Side-chain preferences of a nanobody directed at an Apibacter Rrf2 regulator

A site that combines exposed strand backbone, nonpolar side chains and several positive charges requires a binder to satisfy hydrogen bonding, shape and electrostatics within a small area. The target, a BadM/Rrf2 family transcriptional regulator from Apibacter, presented such a site to a nanobody of 120 residues. All structures and binding outcomes described here were computed, and none was measured experimentally.

Target sequence: MFSKTSEYAIKIMIYLSANSTVDNLRQVKEVSEALNTPGPFTAKILQQLVKAGLLLSMKGKYGGFTLSRELRDIKISDIVIAVDGEKSINRCLLGLKDCSSENPCPLHHKFYRIKDDFKKYVLDSTLEV

Starting nanobody sequence: QVQLVESGGGVVQPGRSLRLSCAASGFTFSRYLMGWYRQAPGKQRELVASIFGDSRYINYADSVKGRFTISRDNSKNTMYLQMNSLKPEDTAVYYCAKALSIDDNDADYWGQGTQVTVSS

Structure prediction before any mutation:
Amino acid sequence: MFSKTSEYAIKIMIYLSANSTVDNLRQVKEVSEALNTPGPFTAKILQQLVKAGLLLSMKGKYGGFTLSRELRDIKISDIVIAVDGEKSINRCLLGLKDCSSENPCPLHHKFYRIKDDFKKYVLDSTLEV
Amino acid sequence: QVQLVESGGGVVQPGRSLRLSCAASGFTFSRYLMGWYRQAPGKQRELVASIFGDSRYINYADSVKGRFTISRDNSKNTMYLQMNSLKPEDTAVYYCAKALSIDDNDADYWGQGTQVTVSS
């Protein structure tokens, strides 16, 4: 359902929500080590999240990253779009092709409800539990 | 498309005040860090002030602290810079920007700028 990049971006956002504040920013190395992922890949995702307005960054000596918004203002879809683009949230559940009225996958009609529920209950959910 | 339009610049005497405005469109204004930057002739562009959210985070360059006040009105998609006690060294082109960092000049989009000249 999520790309590897989107899964990781969601994990980064969850980690920072629990482990960072404007007074205690987390650096790439800390995030990379906490999530056991390569530093360059982590850095790329963090920059994508900053550009999308989901993270704040500071460059100086004690710089790093923290969330830019309250948890209730961050949808899962915001994170997915930030790293995989808007097209990624319209994919068929089986990943065969983009589902559209012009070019539906063979099972489009049978999976329509599952895709709609996935949007409603997962993509539209916020990080606030 | 993102548009940032500055206004309110002009020529004033030292010790006077100006208020700059930045009208923003093409993005969800309230969700992004915004900043004022300036560039004097022959110098690099520098951060003046940055602001996030409904003023949750505000940063000022040391040279303007106590004299300048940044603010924003998210309902009008507008950011402001109140510049009091202006000095000749404040003379510059002032830019509004959709900023990427609180404390440096890294930005996604820039306005075209408005001239502020402080002279007798």

Residues were numbered sequentially along each chain, not by an antibody scheme. In the starting model, the binder's CDR3 ran along the target strand L56 to M58, with binder D106 and D108 forming salt bridges to target K59 and K51, respectively. CDR1 lay against target A52, G53 and R69, and CDR2 against target V22, L56 and S68.

When the first variant introduced F to S at position 52, L to T at position 100 and I to L at position 102 of the binder, predicted binding went up. In CDR2, F52 had rested on target L56 and S68, whereas serine only grazed L56. In CDR3, T100 gave up contact with target V50, L102 lay against target M58, and both retained backbone hydrogen bonds to target S57. Binder R31 gained a salt bridge to target D78, while binder S101 and D106 lost their hold on target K59. No single mutation could be credited, and all three were carried into the working design.

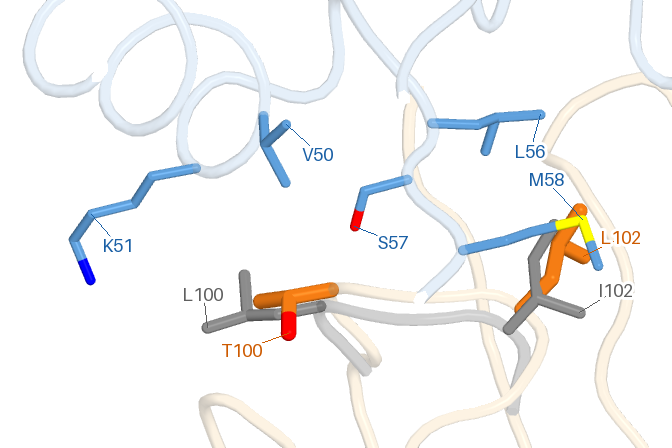
I to L at position 102 and L to T at position 100, with old side chains in gray, new ones in orange, and target V50, K51, L56, S57 and M58 in blue. In every panel, a dashed line is a polar contact in that particular model; a bond that most other predictions lack is treated as absent in the text.

Substituting D to L at position 103 greatly reduced predicted affinity. This CDR3 aspartate had lain against target M58 and hydrogen bonded to the backbone of target K59 and G60. Leucine has no side-chain acceptor for such bonds, which may explain why the variant could not be placed reliably on the target.

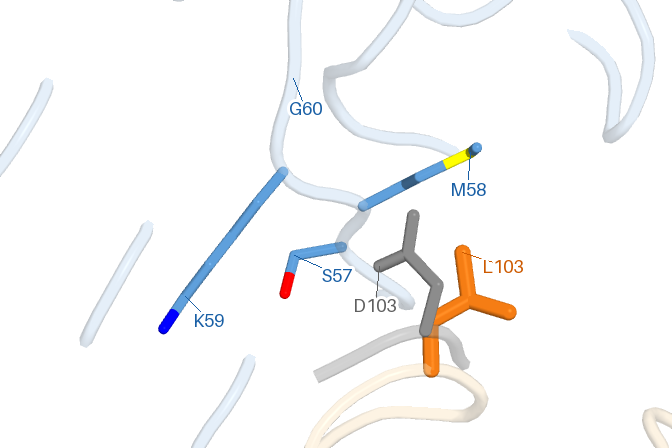
D to L at position 103, beside target S57, M58, K59 and G60.

For T to Y at position 100, modelled affinity was compromised. Tyrosine preserved the backbone hydrogen bond to target S57 and reached target V50, but binder L33 lost contact with target L56. The bulky ring may have gained its local contact at the expense of the neighbouring fit.

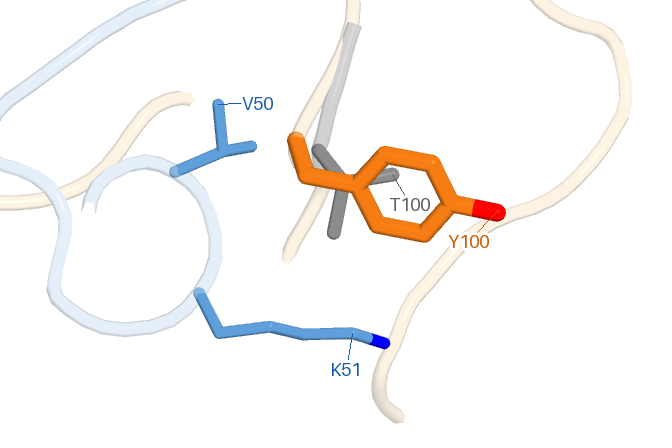
T to Y at position 100, near target V50 and K51.

After D to G at position 104, predicted affinity was higher. The CDR3 aspartate had formed a salt bridge with target K59, which glycine scarcely reached. However, binder D106 now paired with that lysine and binder D103 settled against it, although binder S101 lost its hydrogen bond to the backbone of target S57. Glycine's flexibility plausibly let the loop arrange itself better around the lysine. The mutation joined the working design.

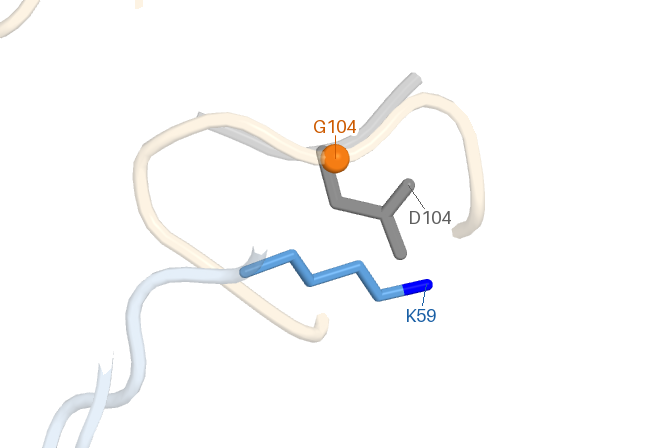
D to G at position 104, beside target K59.

With T to L at position 100, which restored the starting residue, computed binding rose. Threonine had made a backbone hydrogen bond to target S57, whereas leucine only brushed target V50, K51 and S57, and binder S52 lost contact with target L56. These contacts did not explain the gain, though a medium aliphatic side chain may suit the space near target V50 better than threonine or tyrosine. L100 was carried forward.

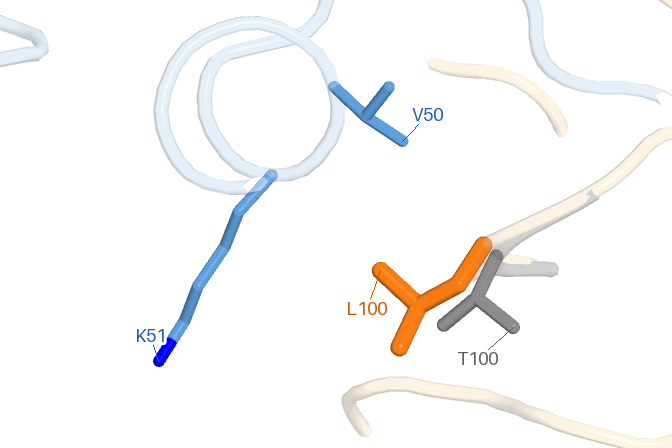
T to L at position 100, near target V50 and K51.

The mutation I to be placed in CDR3, L to I at position 102, was about neutral for predicted affinity. Leucine contacted target L56 and M58, isoleucine only M58, and both paired their backbone with that of target S57. The shared pairing and methionine contact appeared to matter more than where the side chain branched. The working design kept L102.

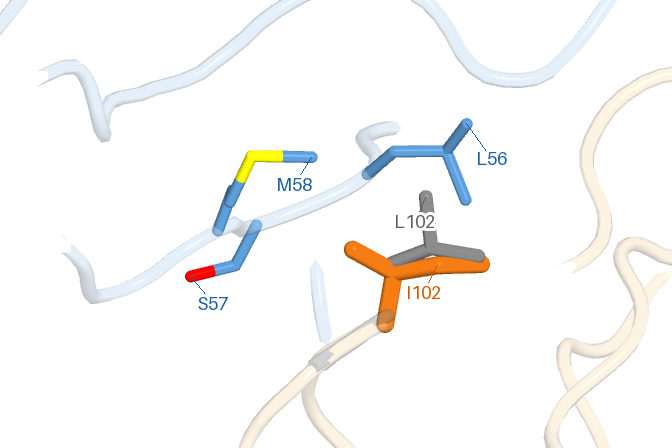
L to I at position 102, against target L56, S57 and M58.

For Y to N at position 32, R to M at position 56 and L to W at position 102 together, modelled affinity was severely compromised. Binder Y32 had covered target A52 and G53, binder R56 had skimmed the target loop from S68 to E70, and binder L102 had sat on the target strand. The variant had no dependable binding orientation. Removing the CDR1 ring or crowding the strand could have contributed, but the effects were not separable.

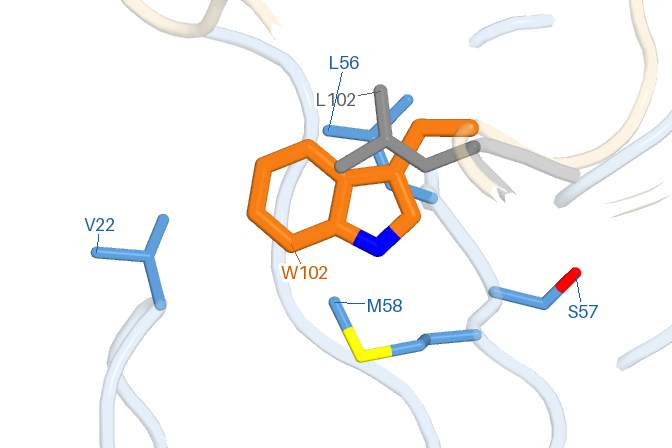
L to W at position 102, with target V22, L56, S57 and M58.

After R to D at position 31, Y to M at position 32 and L to W at position 102, expected affinity was much lower. Binder R31 had paired with target D78 while lying close to the like charge of target R69; aspartate paired with R69 instead. Methionine kept contact with target A52 but not G53, and tryptophan preserved leucine's strand contacts. Binder K98 and L100 also gained contacts with target K51. This seemingly favorable pattern did not account for the large decline. W102 was shared with the previous variant but was never examined alone.

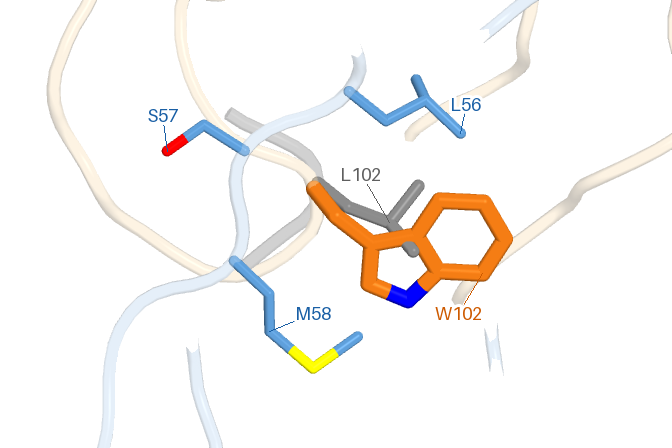
L to W at position 102, against target L56, S57 and M58.

When D to F was introduced at position 103, predicted binding fell sharply. Aspartate had fitted against target M58 and K59 and hydrogen bonded to the K59 backbone, whereas phenylalanine yielded no trustworthy complex. An aromatic ring can sit well against methionine, but that apparently could not replace a small polar group here.

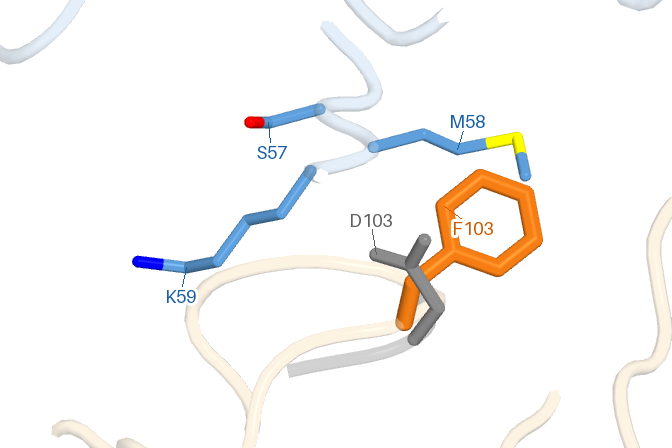
D to F at position 103, overlaid on the earlier design's pose, with target S57, M58 and K59.

Combining Y to W at position 32, Y to V at position 57 and L to W at position 100 greatly reduced computed affinity. Binder Y32 had lain on target A52 and G53, binder Y57 had spanned target V22 and L56, and binder L100 had sat lightly near target V50. The variant's placement was uncertain. Valine may have been too short, or either tryptophan too large.

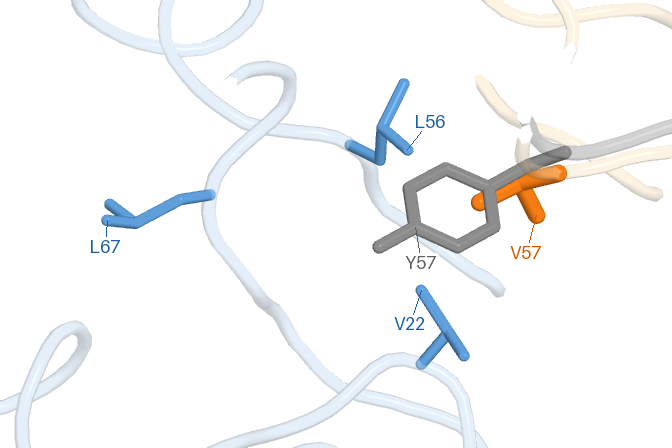
Y to V at position 57, near target V22, L56 and L67.

For R to T at position 31, D to I at position 103 and D to Y at position 106, predicted affinity was badly compromised. The mutations removed the charges that had paired with target D78 and K59, along with the acceptor for the K59 backbone, and no reliable complex emerged. Given the single mutations at position 103, losing that aspartate might have been sufficient.

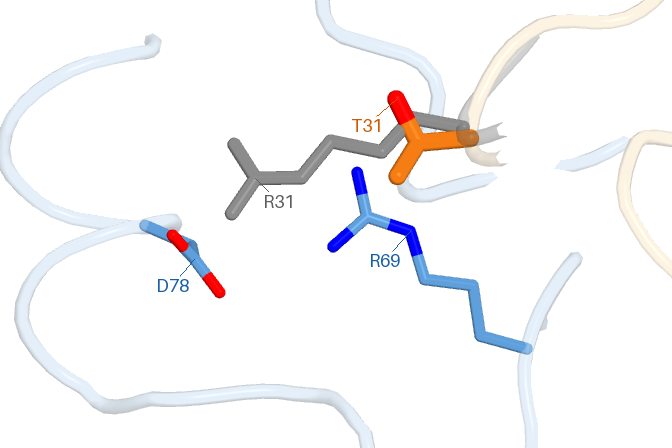
R to T at position 31, overlaid on the earlier design's pose, with target R69 and D78.

After Y to I at position 57, L to S at position 100 and S to W at position 101, modelled affinity was far lower. The variant lacked the ring that had covered target V22 and L56 and the leucine near target V50, and it put a large side chain where serine had fitted against target S57 and K59. Its binding geometry was unresolved, as was each mutation's share of the loss.

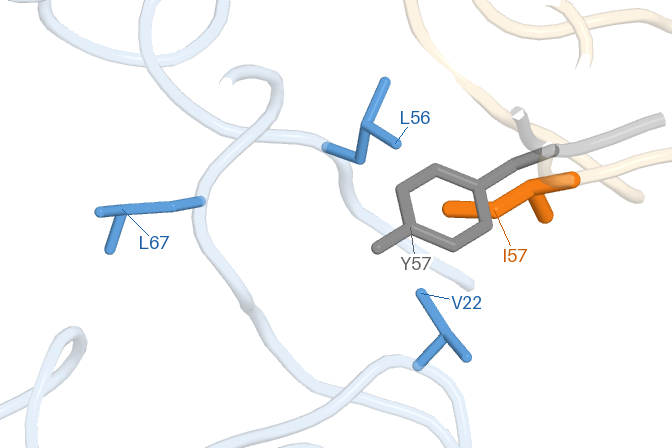
Y to I at position 57, near target V22, L56 and L67.

With D to Y at position 103, expected binding dropped steeply. No credible arrangement replaced the aspartate's contacts with target M58 and K59. Tyrosine can hydrogen bond, but its neutral hydroxyl lies much farther from the main chain and probably could not stand in for the carboxylate.

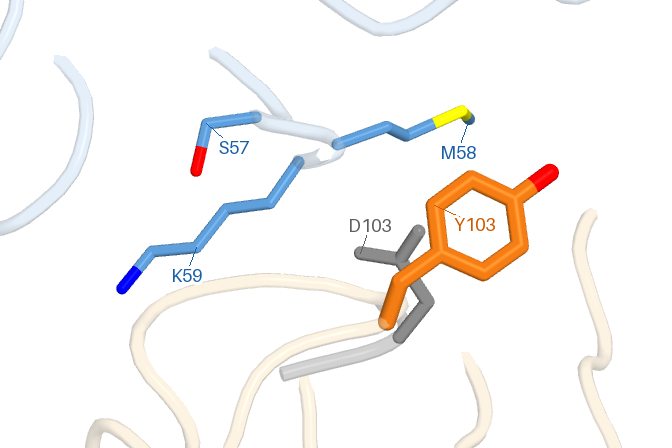
D to Y at position 103, beside target S57, M58 and K59.

Substituting D to L at position 103, now alongside binder L100 and G104, again greatly reduced predicted affinity and left the binding mode uncertain. The dependence on aspartate, presumably through its bond to the backbone of target K59, thus persisted after the surrounding loop had changed.

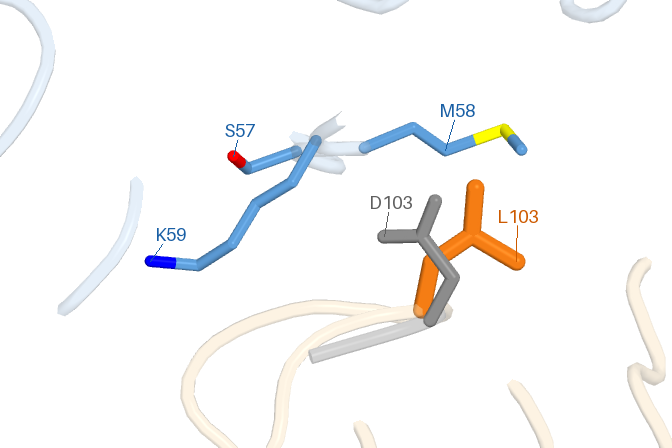
D to L at position 103, overlaid on the earlier design's pose, with target S57, M58 and K59.

For D to G at position 54, computed affinity was severely compromised. This CDR2 aspartate had only grazed target S68 and R69, and glycine made no persistent contact. Binder Y32 and D103 even gained hydrogen bonds to the backbone of target A52 and G60, respectively, and binder L100 gained contact with target K51. The contacts did not explain the loss, although the aspartate may have supported the shape of CDR2 or offset the charge of target R69.

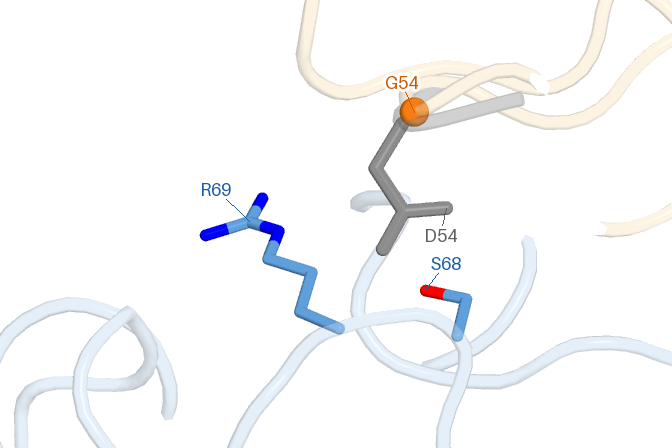
D to G at position 54, near target S68 and R69.

The best design overall was the fifth variant, which differed from the start by F to S at position 52, I to L at position 102 and D to G at position 104. Its predicted binding was far better than that of the start, and its interface was modelled with moderate confidence.

Final nanobody sequence: QVQLVESGGGVVQPGRSLRLSCAASGFTFSRYLMGWYRQAPGKQRELVASISGDSRYINYADSVKGRFTISRDNSKNTMYLQMNSLKPEDTAVYYCAKALSLDGNDADYWGQGTQVTVSS

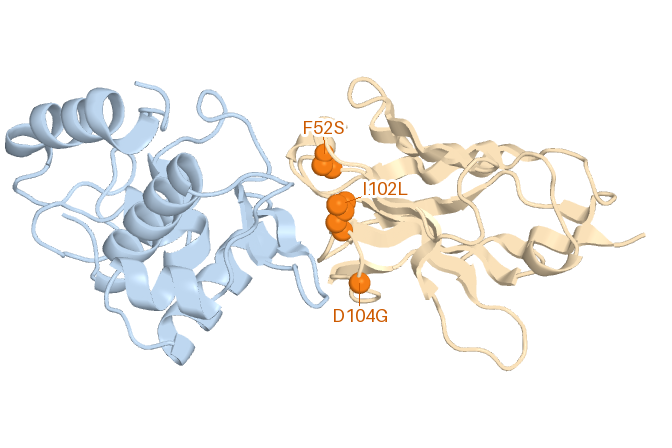
The whole final complex, with the target in pale blue, the binder in pale orange and the side chains that differ from the start as orange spheres.

Overall, the predictions favored a binder whose CDR3 followed the target from L56 to K59. This meant leucine or isoleucine at position 102, its backbone paired with target S57, and most clearly aspartate at position 103 to engage the backbone of target K59. They also favored leucine at position 100, glycine over aspartate at position 104, and aspartate over glycine at position 54. The best design retained acidic D106 and D108 opposite target K59 and K51, aromatic Y32 on target A52 and G53, aromatic Y57 on target V22 and L56, R31 opposite target D78, and a small S101, although none of these was varied alone. The predictions argued against nonpolar or aromatic residues at position 103 and tyrosine at position 100 and, less specifically, against combinations that replaced an interface tyrosine while placing tryptophan at positions 100 to 102.